Designing a minibinder against Apis dorsata phospholipase A2

Target, phospholipase A2 from Apis dorsata: IIYPGTLWCGHGNVSSSPDELGRFKHTDSCCRSHDMCPDVMSAGESKHGLTNTASHTRLSCDCDDKFYDCLKNSSDTISSYFVGEMYFNILDTKCYKLEHPVTGCGKRTEGRCLNYTVDKSKPKVYQWFDLRKY

Starting binder, 75 residues: SKYERLLKRLIKRAENGESTEELFKEFLIALFFFMKEIERKIRNGLISEEEKEKAYELDDKANEAAEKVLKKLEQ

Computed backbone of the complex, before any changes:
Amino acid sequence: IIYPGTLWCGHGNVSSSPDELGRFKHTDSCCRSHDMCPDVMSAGESKHGLTNTASHTRLSCDCDDKFYDCLKNSSDTISSYFVGEMYFNILDTKCYKLEHPVTGCGKRTEGRCLNYTVDKSKPKVYQWFDLRKY
Amino acid sequence: SKYERLLKRLIKRAENGESTEELFKEFLIALFFFMKEIERKIRNGLISEEEKEKAYELDDKANEAAEKVLKKLEQ
Repeated sequence: IIYPGTLWCGHGNVSSSPDELGRFKHTDSCCRSHDMCPDVMSAGESKHGLTNTASHTRLSCDCDDKFYDCLKNSSDTISSYFVGEMYFNILDTKCYKLEHPVTGCGKRTEGRCLNYTVDKSKPKVYQWFDLRKY
Repeated sequence: SKYERLLKRLIKRAENGESTEELFKEFLIALFFFMKEIERKIRNGLISEEEKEKAYELDDKANEAAEKVLKKLEQ
């Protein structure tokens, strides 16, 4: 399902070229950039020493953080709200990034860690991280 | 259409000062399905340019009304 008025927001895309955007250009450009994330893990895929056990694609934290900020700054308020709510709050997925081994969580809200504690004496490794609530 | 009439009613509720989460959620649902219907008609050649322009005008008006409701809820 793709959010109406966009070509890139949802499962797959319906654009005829990488430059084409729908009516809600600001929301759709956020979705396009997110869809073009260079570091993703398809459902069931193993990469970076991790395995994506979800039934949907998961992305690097850089891509998901940029997506969050893009939607929050979008002038297409309603479409960005819908897309952000669905992806960050309802899907409840995780992202991955290189970070020193996580030792715990300093602050947790609604089942998500907002502030990770790490062991800086050890090298960074790819790990799963919670997304911010939108 | 069903969603066209619904959007017009939701706009009136917002213009009358209603700013509830219920109204906002009704806007989200109605906006989604209204434009899915319009996109289907465009794809299948079932809509004139005049009808398309009127649909987009209603969509713009409904999005604007929904934005005002959302901003009041965030206060």

The site on the target combined loop residues I1, Y3, P4, G5, R23 and F24 with helical residues T77, I78, Y81 and F82. It was largely nonpolar and rich in aromatic rings, with a positive charge at R23. All structures and outcomes below were computed, and none was confirmed by experiment. Each step was made from, and compared with, the best design so far, called the parent. Substitutions always refer to the binder.

1. K36I/E39V/E67T ranked as poorly as the starting design. The substitutions removed charges from helices 2 and 3, but neither design could be placed reliably on the target, so there were no contacts to compare. The starting design remained the parent.

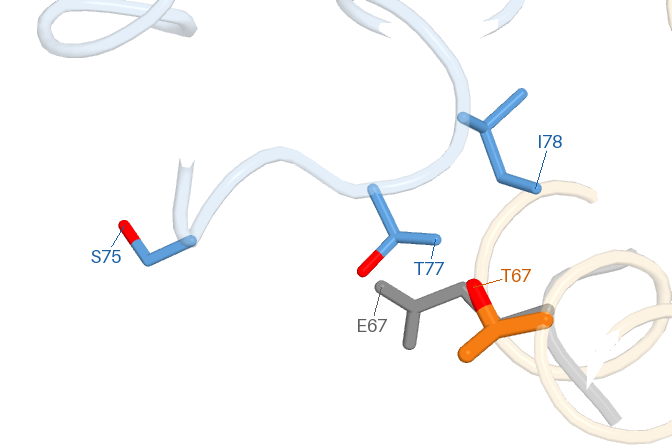
E67T beside target S75, T77 and I78, with the old side chain in gray, the new one in orange and target residues in blue. Here and below, any dashes link polar atoms that lie close in one sampled model; the text follows the consensus of the predictions, so the two can differ.

2. D59Q left the ranking just as low. Exchanging an acid for a neutral amide in helix 3 still gave no dependable binding geometry, and the substitution was dropped.

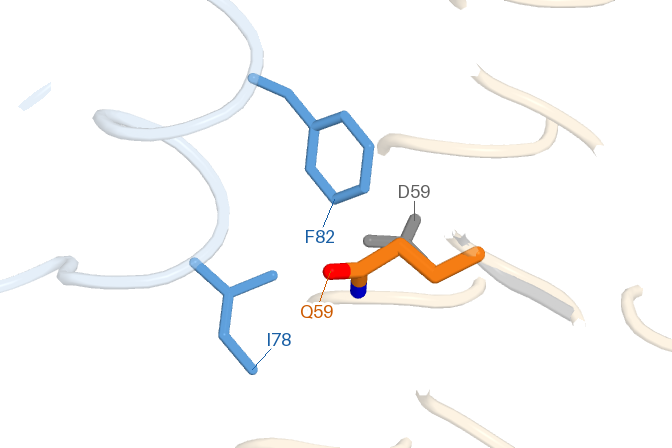
D59Q with target I78 and F82, the old binder overlaid on the new pose.

3. With M35E/N63Q, the modelled interface improved. The binder now took up a defined position: E35 in helix 2 lay against target P4 and F24, and Q63 in helix 3 against target F24 and I78. Both side chains have methylene groups that can cover nonpolar surface while their tips stay polar, which may have suited this patch. Neither substitution could be credited alone, and both passed into the new parent.

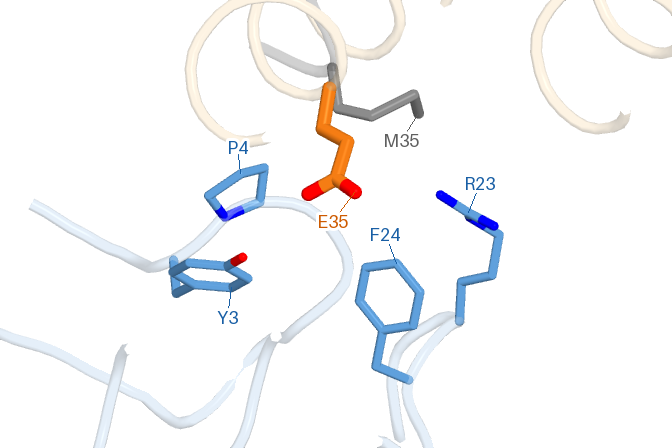
M35E with target Y3, P4, R23 and F24.

4. E67L was predicted to weaken binding and was discarded. In the parent, E67 in helix 3 rested against target T77; with leucine, the binder's placement became uncertain. A purely nonpolar side chain may be a poor neighbor for the threonine hydroxyl.

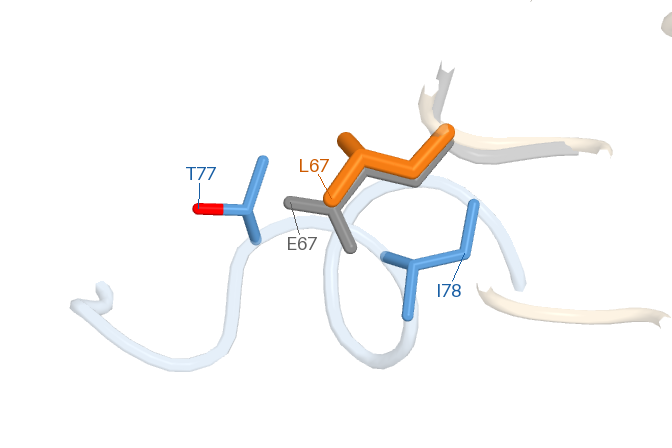
E67L with target T77 and I78, the old binder overlaid on the new pose.

5. L70Y ranked lower. L70 in helix 3 had contacted the ring of target Y81, whereas the variant gave no trustworthy complex. Tyrosine was perhaps too bulky or rigid for the space that leucine filled, and L70 stayed.

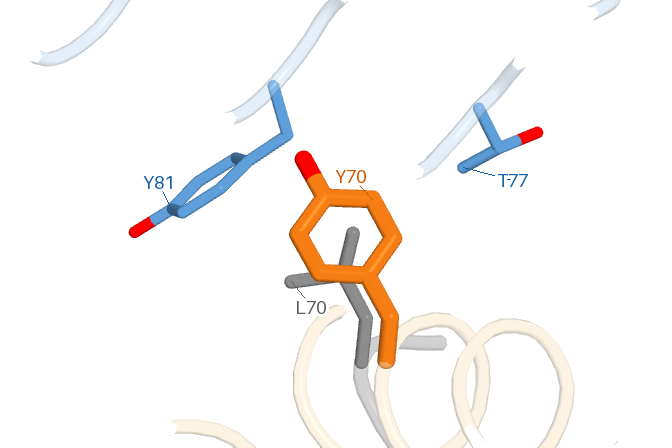
L70Y with target T77 and Y81.

6. D59Q, now made in a parent with a defined interface, left predicted affinity about the same. The salt bridge from D59 to target R23 became a hydrogen bond, suggesting that a neutral partner could also serve this arginine. Elsewhere, binder L28 gained contact with target F82 and binder E35 a hydrogen bond to target Y3, while binder K36 lost its hold on target I2 and P4. These changes may have offset one another. The parent kept D59.

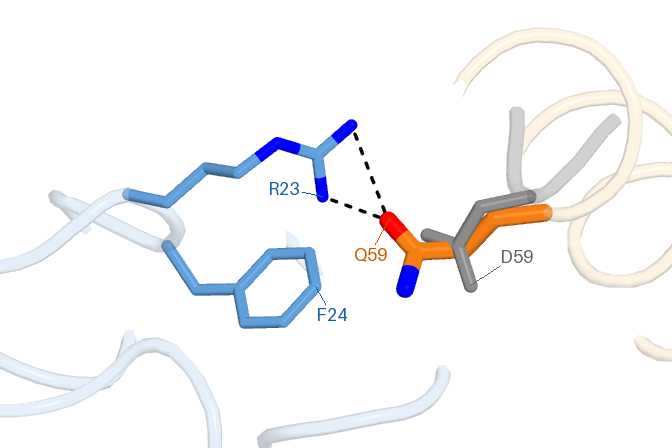
D59Q with target R23 and F24.

7. Predicted affinity decreased with F32V/L70I. F32 in helix 2 had nestled among target Y3, P4 and F82, and L70 had met target Y81; the variant had no reliable placement. Valine lacks the reach of a phenyl ring, and both new residues are beta-branched, which helices tend to disfavor. Either substitution could have been responsible, and neither was kept.

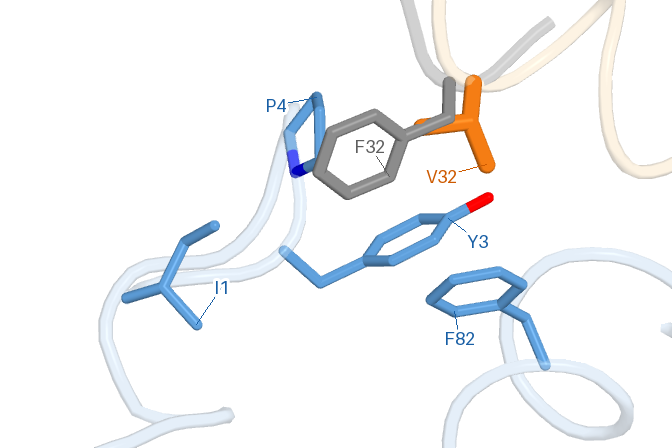
F32V with target I1, Y3, P4 and F82.

8. L6K/E35M/K36N was inferior by the score. L6 in helix 1 had made no consistent contact with the target. E35, however, had covered target P4 and F24, while K36 had touched target P4 and hydrogen-bonded to the backbone of target I2. The binding geometry became uncertain, which was consistent with a role for E35 but did not isolate it. The parent was unchanged.

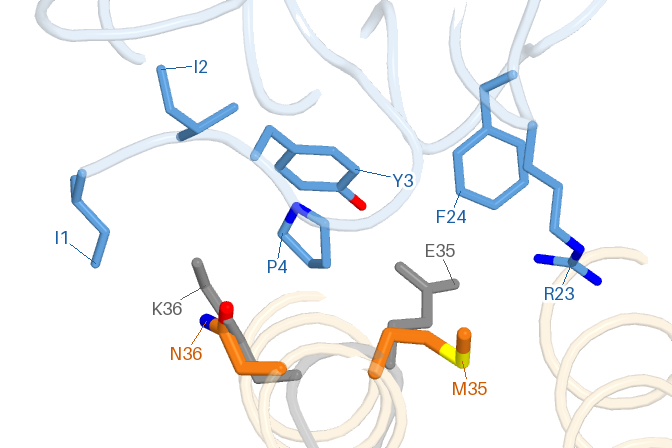
E35M/K36N with target I1, I2, Y3, P4, R23 and F24.

9. K36L was predicted to strengthen binding greatly and was carried forward. Leucine gave up the lysine's hydrogen bond to the backbone of target I2 but stayed against target P4. A compact nonpolar side chain probably suited the proline ring and avoided the cost of partly burying a charge. Nonpolar character here was not sufficient in every setting: K36I had not rescued step 1, where the shape and the surrounding sequence differed.

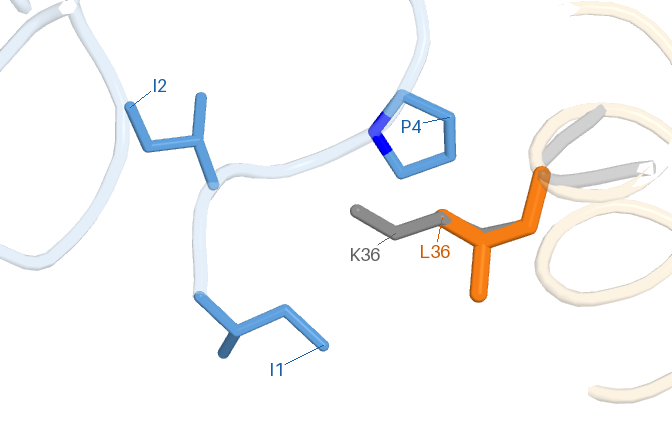
K36L with target I1, I2 and P4.

10. Q63M ranked higher and gave the next parent. By this stage Q63 contacted only target I78, whereas methionine reached both F24 and I78 of the target. Its flexible, nonpolar chain plausibly fitted between them better than an amide. The gain came even though binder E67 lost contact with target I78.

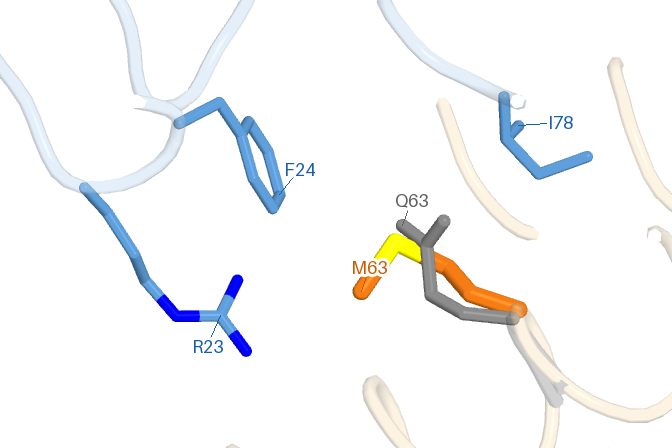
Q63M with target R23, F24 and I78.

11. The modelled interface deteriorated sharply with F32L/E39T/Y56Q, and the parent stood. F32 had engaged target Y3, P4 and F82. E39 in helix 2 had lain against target P4 and hydrogen-bonded to the backbone of target G5, and Y56 in helix 3 had leaned on target R23. The variant could not be positioned with confidence. Each replacement was smaller and may have fallen short of its partners, though their effects could not be separated.

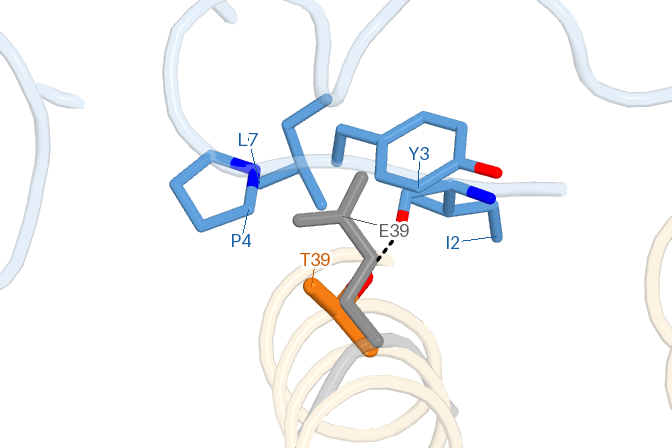
E39T with target I2, Y3, P4 and L7, the old binder overlaid on the new pose.

12. E67H caused a large decrease in predicted affinity and was rejected. In this parent, E67 both touched target T77 and hydrogen-bonded to it; with histidine, no dependable complex emerged. Together with step 4, this suggested that polarity alone was not enough, and that glutamate's reach, flexibility or charge mattered.

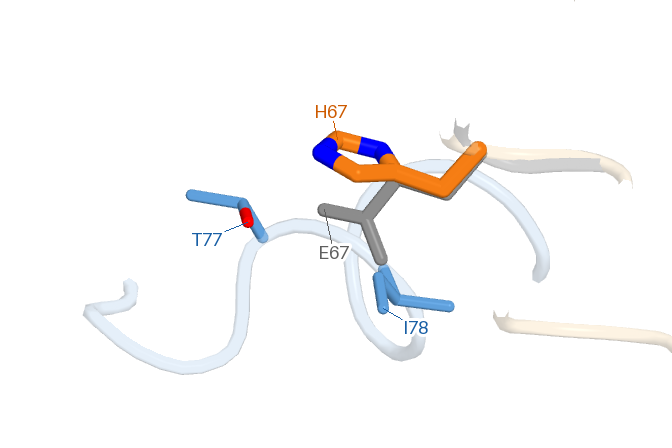
E67H with target T77 and I78, the old binder overlaid on the new pose.

13. K25N/L31I/M63Q ranked about level with the parent and was not adopted. In helix 2, position 25 had no persistent target contact with either side chain, while I31 settled against target I78, which L31 had only grazed. Q63 kept target I78 but lost target F24. Binder F32 also gained target I1, and binder E67 gained target I78 while losing its hydrogen bond to target T77. Closer packing at position 31 may have compensated for giving up methionine.

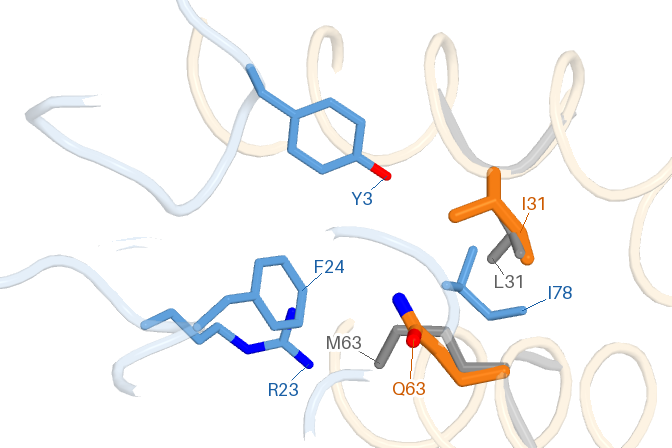
L31I/M63Q with target Y3, R23, F24 and I78.

14. E21R/L31I/A55M was superior by the score and was kept. I31 again turned a glancing contact with target I78 into a fuller one, this time with M63 retained. R21 in helix 2 just brushed target Y81, where E21 had made no regular contact, and position 55 in helix 3 had no steady target partner before or after. Binder E67 again gained target I78 and lost its hydrogen bond to target T77, so that bond appeared dispensable. The contacts pointed toward L31I, but it was never tested alone.

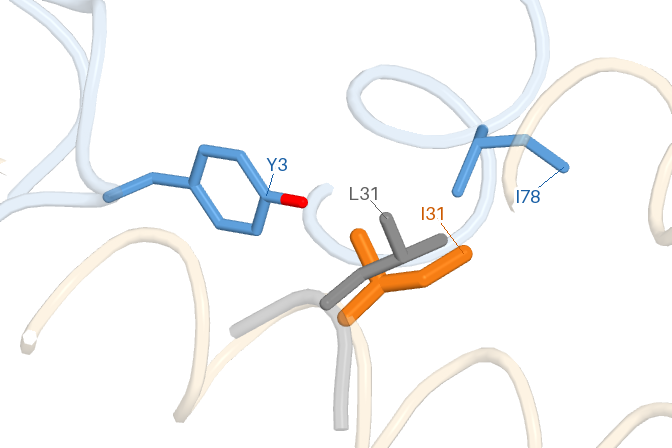
L31I with target Y3 and I78.

The design from step 14 was the best overall. It ranked far above the start, had a confidently predicted interface, and carried E21R/L31I/M35E/K36L/A55M/N63M.

Final sequence: SKYERLLKRLIKRAENGESTRELFKEFLIAIFFFELEIERKIRNGLISEEEKEKMYELDDKAMEAAEKVLKKLEQ

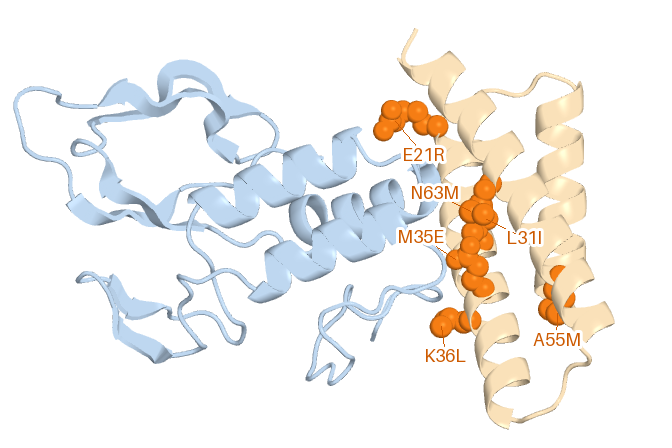
The final complex, with the target in pale blue, the binder in pale orange and side chains that differ from the start as orange spheres.

For this target, the predictions favored nonpolar side chains from binder helices 2 and 3 over much of the site. Binder F24, I31, M63 and A66 gathered around target I78, with M63 also reaching target F24, while binder F24, L28 and L70 covered target Y81. The ring of binder F32 spanned target I1, Y3, P4 and F82, and binder L36 sat on target P4. Leucine at 36 and methionine at 63 had the clearest support, since each improved the ranking as a single substitution.

Around this core, the favored design placed glutamates that packed against the target: E35 also hydrogen-bonded to target Y3, E39 to the backbone of target G5, and E67 lay on target T77 and I78. Binder Y56, D59 and D60 met target R23, the aspartates through salt bridges, although glutamine was tolerated at 59. The predictions argued against lysine at 36, leucine or histidine at 67, and tyrosine at 70. Smaller side chains at 32, 39 and 56 also looked unfavorable, though that evidence came only from combined substitutions.